# Changing a minibinder against malonate decarboxylase subunit gamma

The binder covered an exposed stretch of strand and a neighboring hydrophobic patch on the gamma subunit of biotin-independent malonate decarboxylase.

Target sequence: MSLPLRSLLDALFPRGHDVAVEDSVLTGTASTDDGEVTVIGTADKLEVGVDHALALAETVLASTAAHPHRPIVMLVDTAGQRLARRDELLGINGCFAHLAQTLDLARRRGARLVTLGYGESVSGGCG

Starting binder, 64 residues: MSKPSIEVYDDDGNQVLKLVLNPGLKEKAEKQREKVREKYKDSDNRFLLYLVTNVIIAVRKAAQ

The two are predicted to dock like this:
């Protein structure tokens, strides 16, 4: 059982959101009491590949160029991620290093970055 | 049994909130909210506080 992504977005951004999901990659914007924010993320237990990382990085770079102080919210689907090597998912290989550098640039230019891991956690006591 | 959960990290990568939908969630959520408010009371990071509040609302709705 998990929090449905749509319900999470509605609750996080009750003033409205325009977030597209394509190939389990989230990109878009949302409205808050303090203005618009850039939204990026993953869904559907996505194992992030090169094309996914490049799409995320492109969105971050565009946000930084147009709105350097606009906050960036990253929604990460944590379900199933324990089967992948997490350091390779967002780590230092070429495509993930590029994404990490674009996020670091955004932060240095003044963007607040907030990361939300959403998904499922295993309850204790089942065994 | 899996339960819905959410974790929030600040821009330095520190975990500021972790909530699992289980009994006692309301008390845990309020305690963590106050911890975040105290840690960031003199900060200009109002966006983090705004988002944490909305996360708590979302998690409480899912627990209903």
């Amino acid at each position: 059982m998990s929090l449905p992504l749509r319900s999470l977005l509605d609750a996080l951004f009750p003033r409205g959101h325009d977030v597209a999901v394509e190939d389990s990659v989230l990109t878009g914007t949302a409205s808050t009491d303090d203005g618009e924010v850039t939204v990026i993320g993953t869904a559907d237990k996505l194992e992030v590949g090169v094309d996914h990382a490049l799409a995320l990085a492109e969105t971050v770079l565009a946000s930084t160029a147009a709105h350097p102080h606009r906050p960036i919210v990253m929604l990460v689907d944590t379900a199933g991620q324990r089967l992948a090597r997490r350091d390779e998912l967002l780590g230092i290989n070429g495509c993930f290093a590029h994404l990490a550098q674009t996020l670091d640039l955004a932060r240095r230019r003044g963007a607040r970055l907030v990361t939300l891991g959403y998904g499922e956690s295993v309850s204790g006591g089942c065994g | 049994m899996s339960k819905p959960s959410i974790e929030v990290y600040d821009d330095d990568g520190n975990q500021v909130l972790k909530l699992v939908l289980n009994p006692g969630l309301k008390e845990k959520a309020e305690k963590q909210r106050e911890k975040v408010r105290e840690k960031y009371k003199d900060s200009d990071n109002r966006f983090l506080l705004y988002l944490v509040t909305n996360v708590i609302i979302a998690v409480r709705k899912a627990a209903q």

The binder's first strand paired with the target's backbone from Leu113 to Ser121. Its second helix lay across target Leu12, Phe13, Val37, Pro71, Val73, Val114 and Leu116, with target Asp34, Arg107 and Arg112 offering charges at the rim.

All structures and effects on binding here were computed, and none was tested experimentally. Each mutant was built on and compared with the template, the best design up to that point.

## E7Y and D44P

Together, E7Y and D44P were expected to hurt binding. Binder Tyr7 kept the strand's backbone bond to target Gly117 and reached Gly80. Proline in the binder's loop, however, gave up Asp44's salt bridge to target Arg112, and binder Arg46 lost its bridge to Asp34. The missing charge pairs may have been the cost.

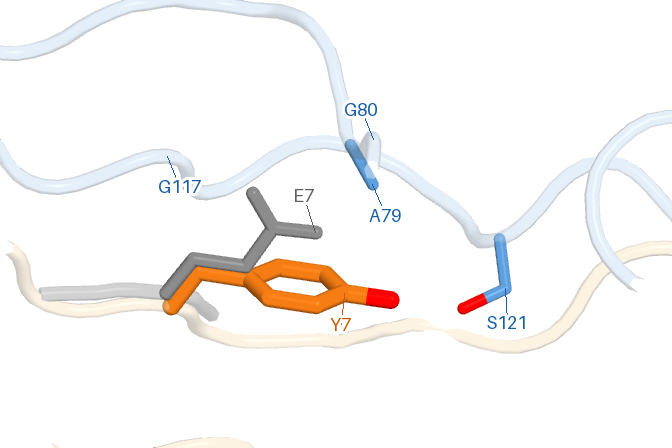
E7Y near target Gly80 and Gly117, with the old side chain gray, the new one orange and target residues blue. Throughout, dashed lines are the polar contacts of just the one model drawn; the text follows the consensus of the predictions, so the two can differ.

## L51Y, A58L and A62E

The second-helix changes L51Y, A58L and A62E were expected to hurt badly, and the mutant could not be placed reliably. Binder Leu51 had sat among target Leu12, Phe13, Val73, Val114 and Leu116, where a rigid, polar-tipped ring may fit poorly. The two alanines had only grazed the target.

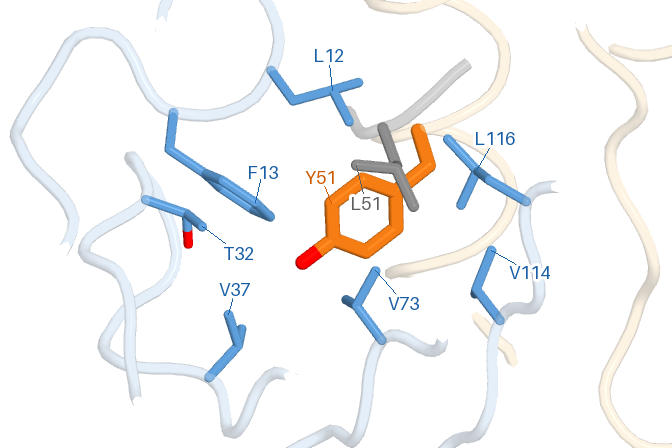
L51Y among target Leu12, Phe13, Val73, Val114 and Leu116.

## E7N, N45L and F47W

Combining E7N, N45L and F47W was expected to hurt. Binder positions 7 and 45 kept their contacts with target Gly117 and Arg112. Trp47 gained a backbone hydrogen bond to target Asp34 and touched Arg112, but lost Val37, suggesting that the larger ring sat differently in the hydrophobic patch.

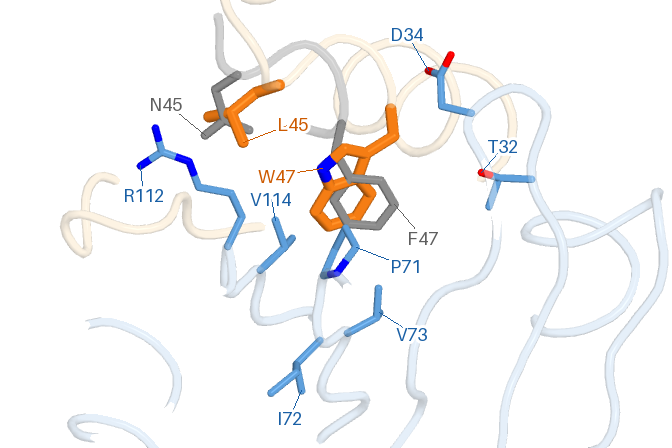
F47W and N45L near target Asp34, Pro71, Val73 and Arg112.

## L48F, L51A and N54S

A large loss was expected from L48F, L51A and N54S, which left the binding mode uncertain. Binder Leu48 had touched target Val114, and Asn54 had bonded to Leu12's backbone. Shortening positions 51 and 54 plausibly left hydrophobic surface uncovered.

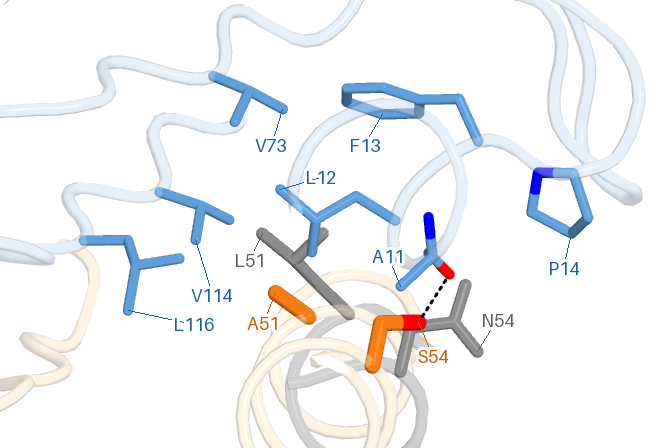
L51A and N54S facing target Leu12, Phe13 and Val73.

## F47H and N54W

F47H with N54W was expected to hurt, and no dependable complex emerged. Histidine put a polar ring where binder Phe47 had met nonpolar side chains, while tryptophan replaced the amide that bonded to target Leu12. Either could have been responsible.

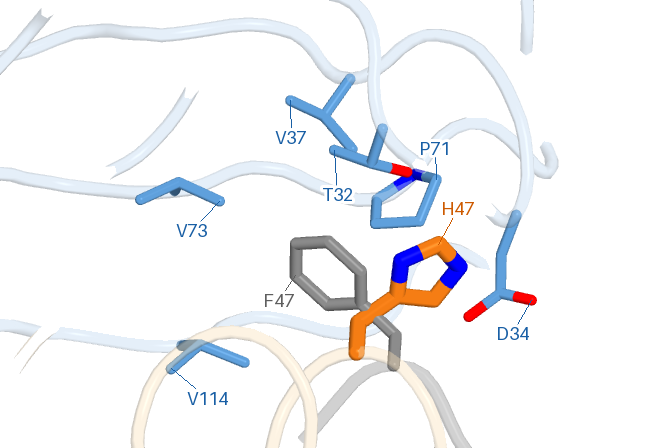
F47H beside target Val37, Pro71, Val73 and Val114.

## P4S and L21D

The pair P4S and L21D was expected to help greatly. Binder Pro4, in the first strand, had rested against target Met1 and Ser2, while loop residue Leu21 only brushed Leu3. Ser4 and Asp21 both touched target Met1 and hydrogen-bonded to its backbone, probably securing that end of the target chain. This mutant became the template.

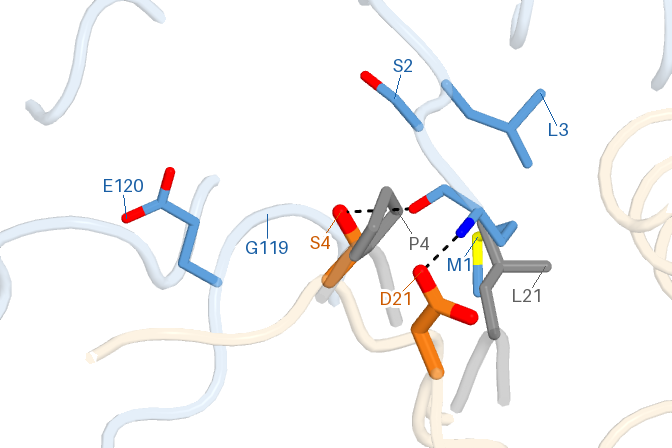
P4S and L21D around target Met1, Ser2 and Leu3.

## E7A, D11N and L51M

With E7A, D11N and L51M, the changes were expected to help. Binder Ala7 preserved the strand pairing. Asn11 kept its bonds to target Leu113 without the salt bridge to Arg112, and flexible Met51 regained a Leu12 contact that the template had lacked.

Nearby, binder Tyr9, Gly13 and Gln15 gained hydrogen bonds to the target backbone at Leu83 or Arg86, although Asp12's bridge to target Arg107 and the strand's contacts with Leu116 disappeared. No single change could be credited, and all three were carried forward.

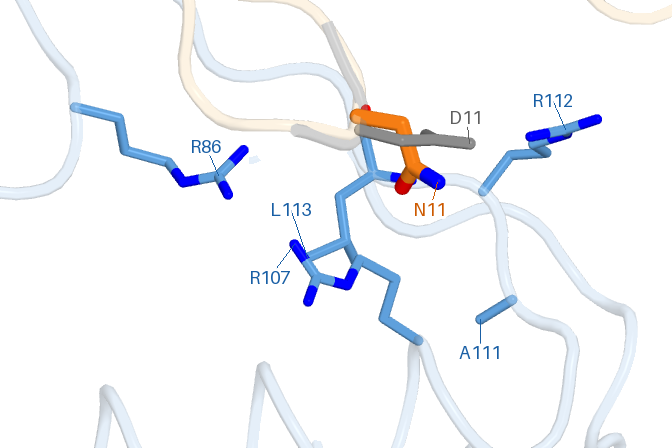
D11N beside target Arg107, Arg112 and Leu113.

## M1N, Y9T and F47I

M1N, Y9T and F47I were expected to hurt. Neither residue at binder position 1 held a steady contact, and Ile47 reached the same partners as phenylalanine. Thr9 kept its backbone bond to target Thr115 but lost tyrosine's side-chain contacts with Leu83, Arg85, Arg86 and Thr115. Strand pairing with target Gly119 and Ser121 also came apart.

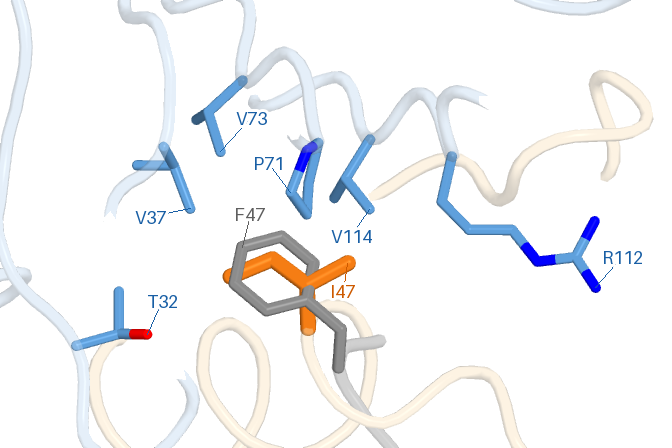
F47I facing target Val37, Pro71, Val73 and Val114.

## A7V, L25N and F47Y

A7V, L25N and F47Y were expected to hurt considerably. Binder Val7 stayed paired with target Gly117, while Asn25 lost a faint contact with Met1. Tyr47 bonded to target Asp34's backbone but left Val73 and Val114, as though its hydroxyl drew the ring toward the polar rim. The backbone bond to target Ser121 was lost too.

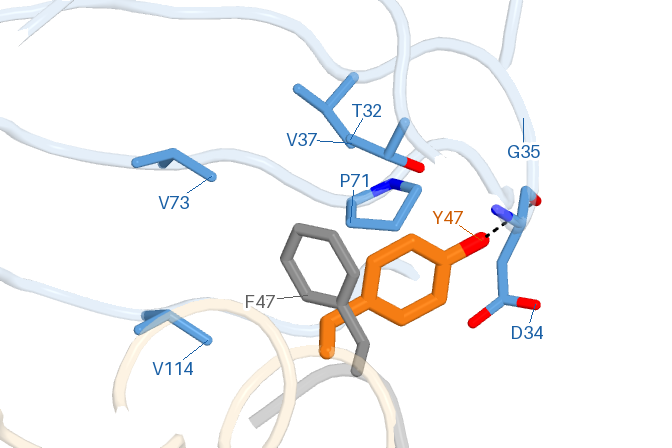
F47Y between target Asp34, Val37, Pro71 and Val73.

## R37F and N54R

R37F plus N54R was expected to help. Binder position 37, in the first helix, had no lasting target contact before or after. Arg54 moved the hydrogen bond from target Leu12's backbone to Ala11's and lay along Leu12 and Pro14. Its long stem and polar tip seemed suited to this edge, though an indirect effect of Phe37 remained possible. Binder Gly13 and Gln15 lost their bonds to the target, and Met51 left target Leu12. Both changes entered the template.

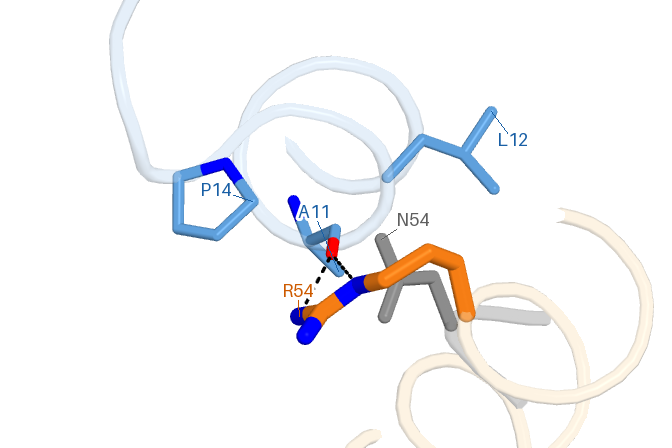
N54R alongside target Ala11, Leu12 and Pro14.

## S4I, I6T and R46Y

S4I, I6T and R46Y were expected to hurt severely, and the binder shifted on the target. Ile4 lost serine's bond to target Met1, Thr6 withdrew from Leu3 and Leu8, and Tyr46 touched Asp34 without a salt bridge. Binder Asp21 also released Met1, and Lys3 left Ser121, so several anchors went at once.

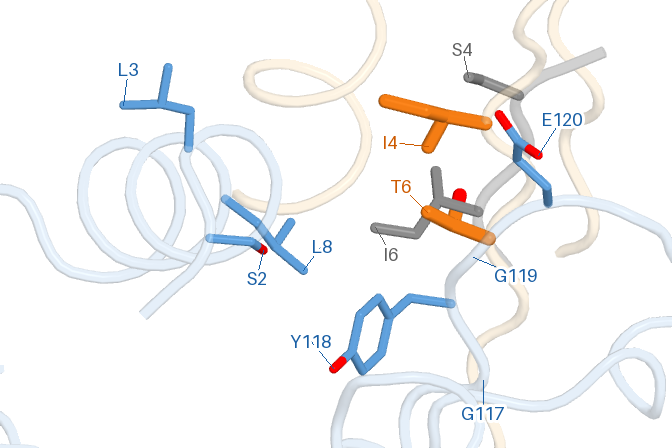
I6T and S4I near target Leu3, Leu8, Tyr118 and Gly119.

## I6A and R54L

The expectation for I6A with R54L was that it would hurt. Binder Ala6 no longer reached target Leu3 or Leu8. Leu54 still touched target Leu12 but lost Pro14 and the bond to Ala11. Although binder Ser4 gained a backbone bond to Met1, pairing with target Gly119 and Ser121 vanished, perhaps because the strand had less hydrophobic support.

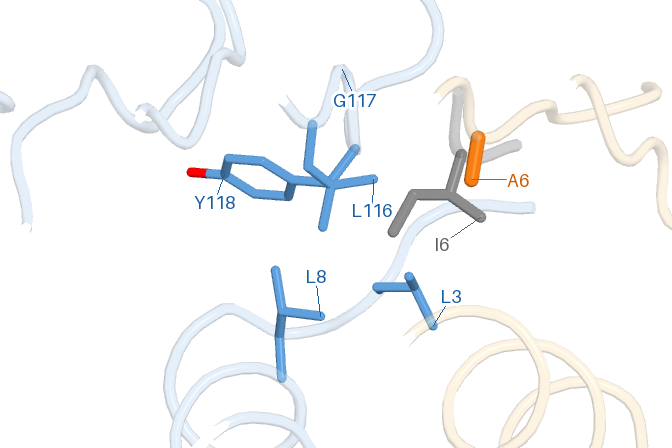
I6A near target Leu3, Leu8 and Leu116.

## Y9N and D10E

Y9N and D10E were expected to hurt greatly, with no trustworthy placement of the binder. Its Tyr9 had both paired with and leaned against target Thr115, whereas Asp10 had scarcely met Leu113. Asparagine covers less surface and favors strands less, which may explain the loss.

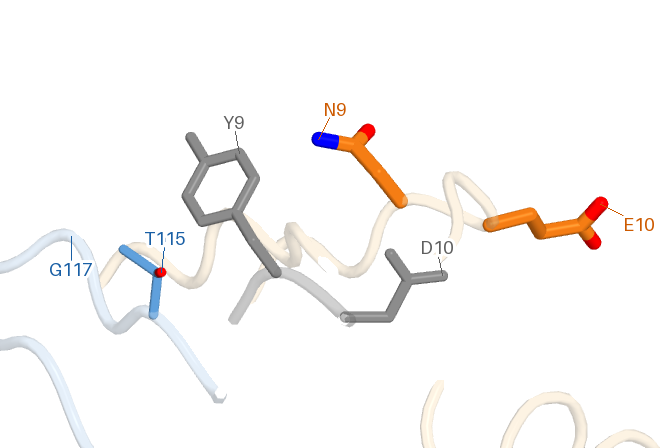
Y9N and D10E near target Thr115 and Gly117, overlaid on the template's pose.

## M1F and M51D

Introducing M1F and M51D was expected to hurt sharply, and the complex became uncertain. Binder Met1 had only skimmed the target around Ser121. The likelier cause was Asp51, which put a charge where methionine had met target Phe13, Val73 and Val114.

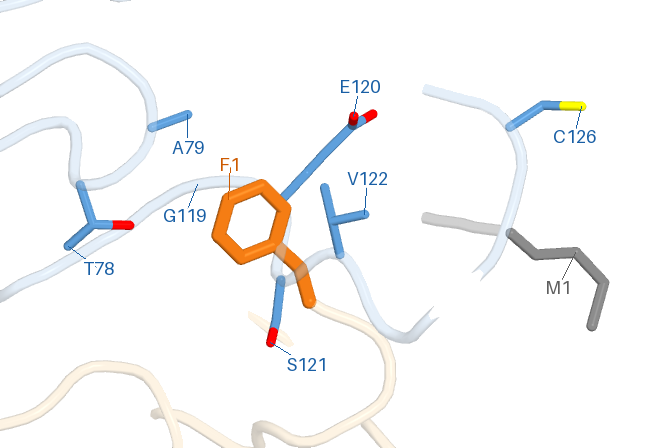
M1F near target Glu120, Ser121 and Val122, overlaid on the template's pose.

## F47V and L48I

F47V with L48I was expected to hurt a great deal and gave no convincing complex. Both binder residues had touched target Val114, with Phe47 also covering Val37, Pro71 and Val73. Valine has less reach, and two adjacent beta-branched residues may also have destabilized the helix.

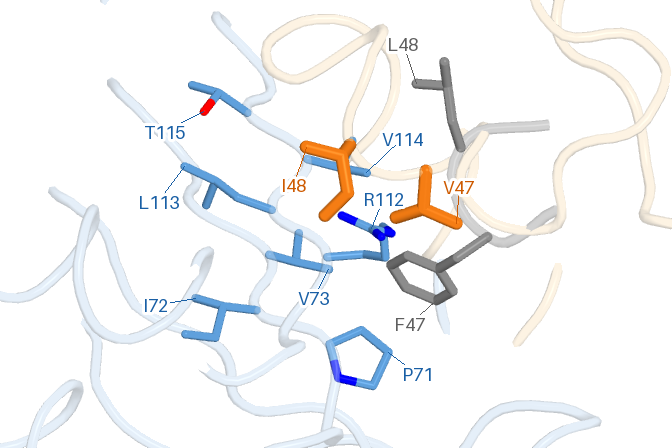
F47V and L48I near target Pro71, Val73 and Val114, overlaid on the template's pose.

## Y9H, V20I and R54Y

As a set, Y9H, V20I and R54Y were expected to hurt. Binder His9 retained only the backbone bond to target Thr115, and Ile20 lost a marginal contact with Met1. Tyr54 covered target Leu12 and Pro14 but did not bond to Ala11. Despite added contacts from binder Asn45 and Met51, the strand again separated from target Gly119 and Ser121.

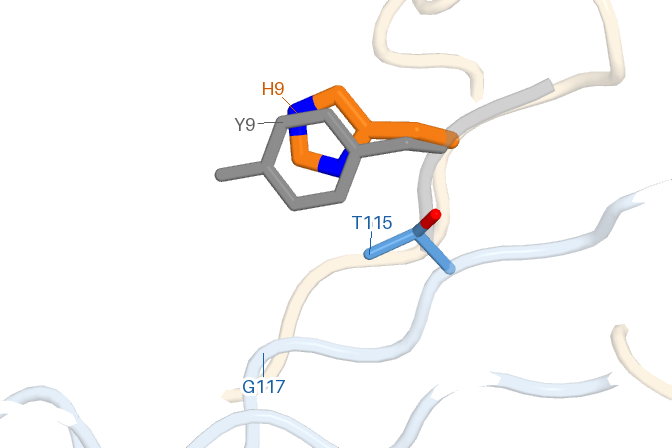
Y9H beside target Thr115 and Gly117.

## M1N, A7Y and K28R

M1N, A7Y and K28R were expected to help. Binder Asn1 replaced glancing contacts with a backbone bond to target Ser123, and Tyr7 lay against Gly117, whose lack of a side chain leaves room for a ring. Position 28 stayed clear of the target. Binder Leu25 settled against target Met1 and Met51 regained Leu12, while Ile6 lost Leu8.

All three were kept. Asn1 and Tyr7 had each appeared in a less favorable mutant, so accompanying changes evidently mattered.

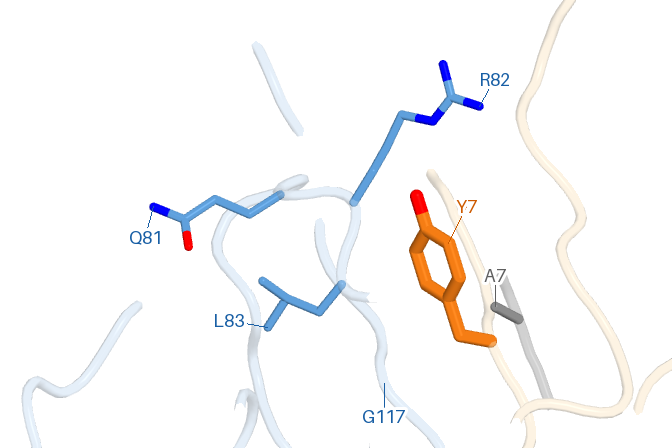
A7Y near target Gln81, Arg82, Leu83 and Gly117.

## Y9T, V55A and A63V

Y9T, V55A and A63V were expected to hurt. Binder Thr9 kept only the backbone bond to target Thr115, Ala55 largely withdrew from Leu116, and Val63 lost a slight contact with Met1. Some peripheral contacts were exchanged, and pairing with target Gly119 broke. Smaller side chains at 9 and 55 probably covered the target's strand less well.

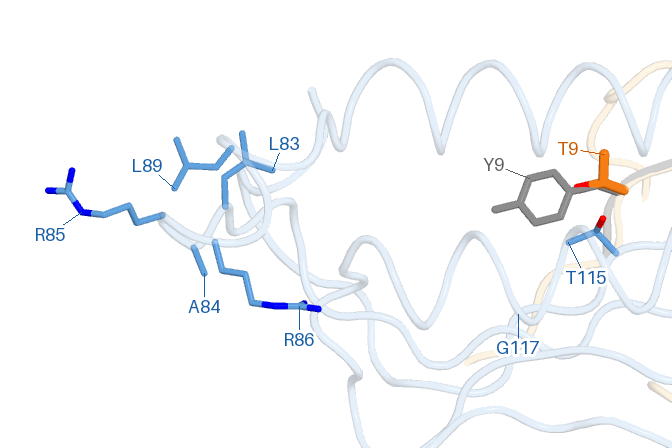
Y9T near target Leu83, Arg85, Arg86 and Thr115.

## What the predictions favor on this target

The best design carried M1N, P4S, E7Y, D11N, L21D, K28R, R37F, L51M and N54R. It had a confidently modeled interface and was predicted to bind far better than the start.

Final sequence: NSKSSIYVYDNDGNQVLKLVDNPGLKERAEKQREKVFEKYKDSDNRFLLYMVTRVIIAVRKAAQ

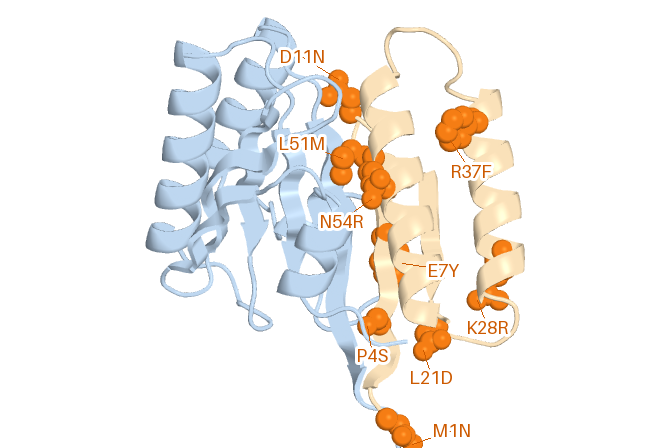
The final complex, with the target pale blue, the binder pale orange and side chains that differ from the start as orange spheres.

The predictions favored unbroken strand pairing, from binder Asn11 at target Leu113 to binder Asn1 at target Ser123. Along it, they favored hydrophobic Ile6, aromatic Tyr9 against target Thr115 and, in the final context, Tyr7 over Gly117. Small hydrogen-bonding side chains at binder positions 4 and 21 held target Met1.

On the binder's helix, they favored nonpolar residues over the hydrophobic patch: Phe47, Leu48, leucine or methionine at 51, and Val55. At the rim, Arg46 paired with target Asp34, and Arg54 combined surface coverage with a bond to target Ala11.

Mutants that replaced Phe47 or Tyr9, shortened Ile6, or put a tiny, bulky polar or charged residue at binder position 51 all fared worse in the predictions. These look like changes to avoid, although none was tried alone.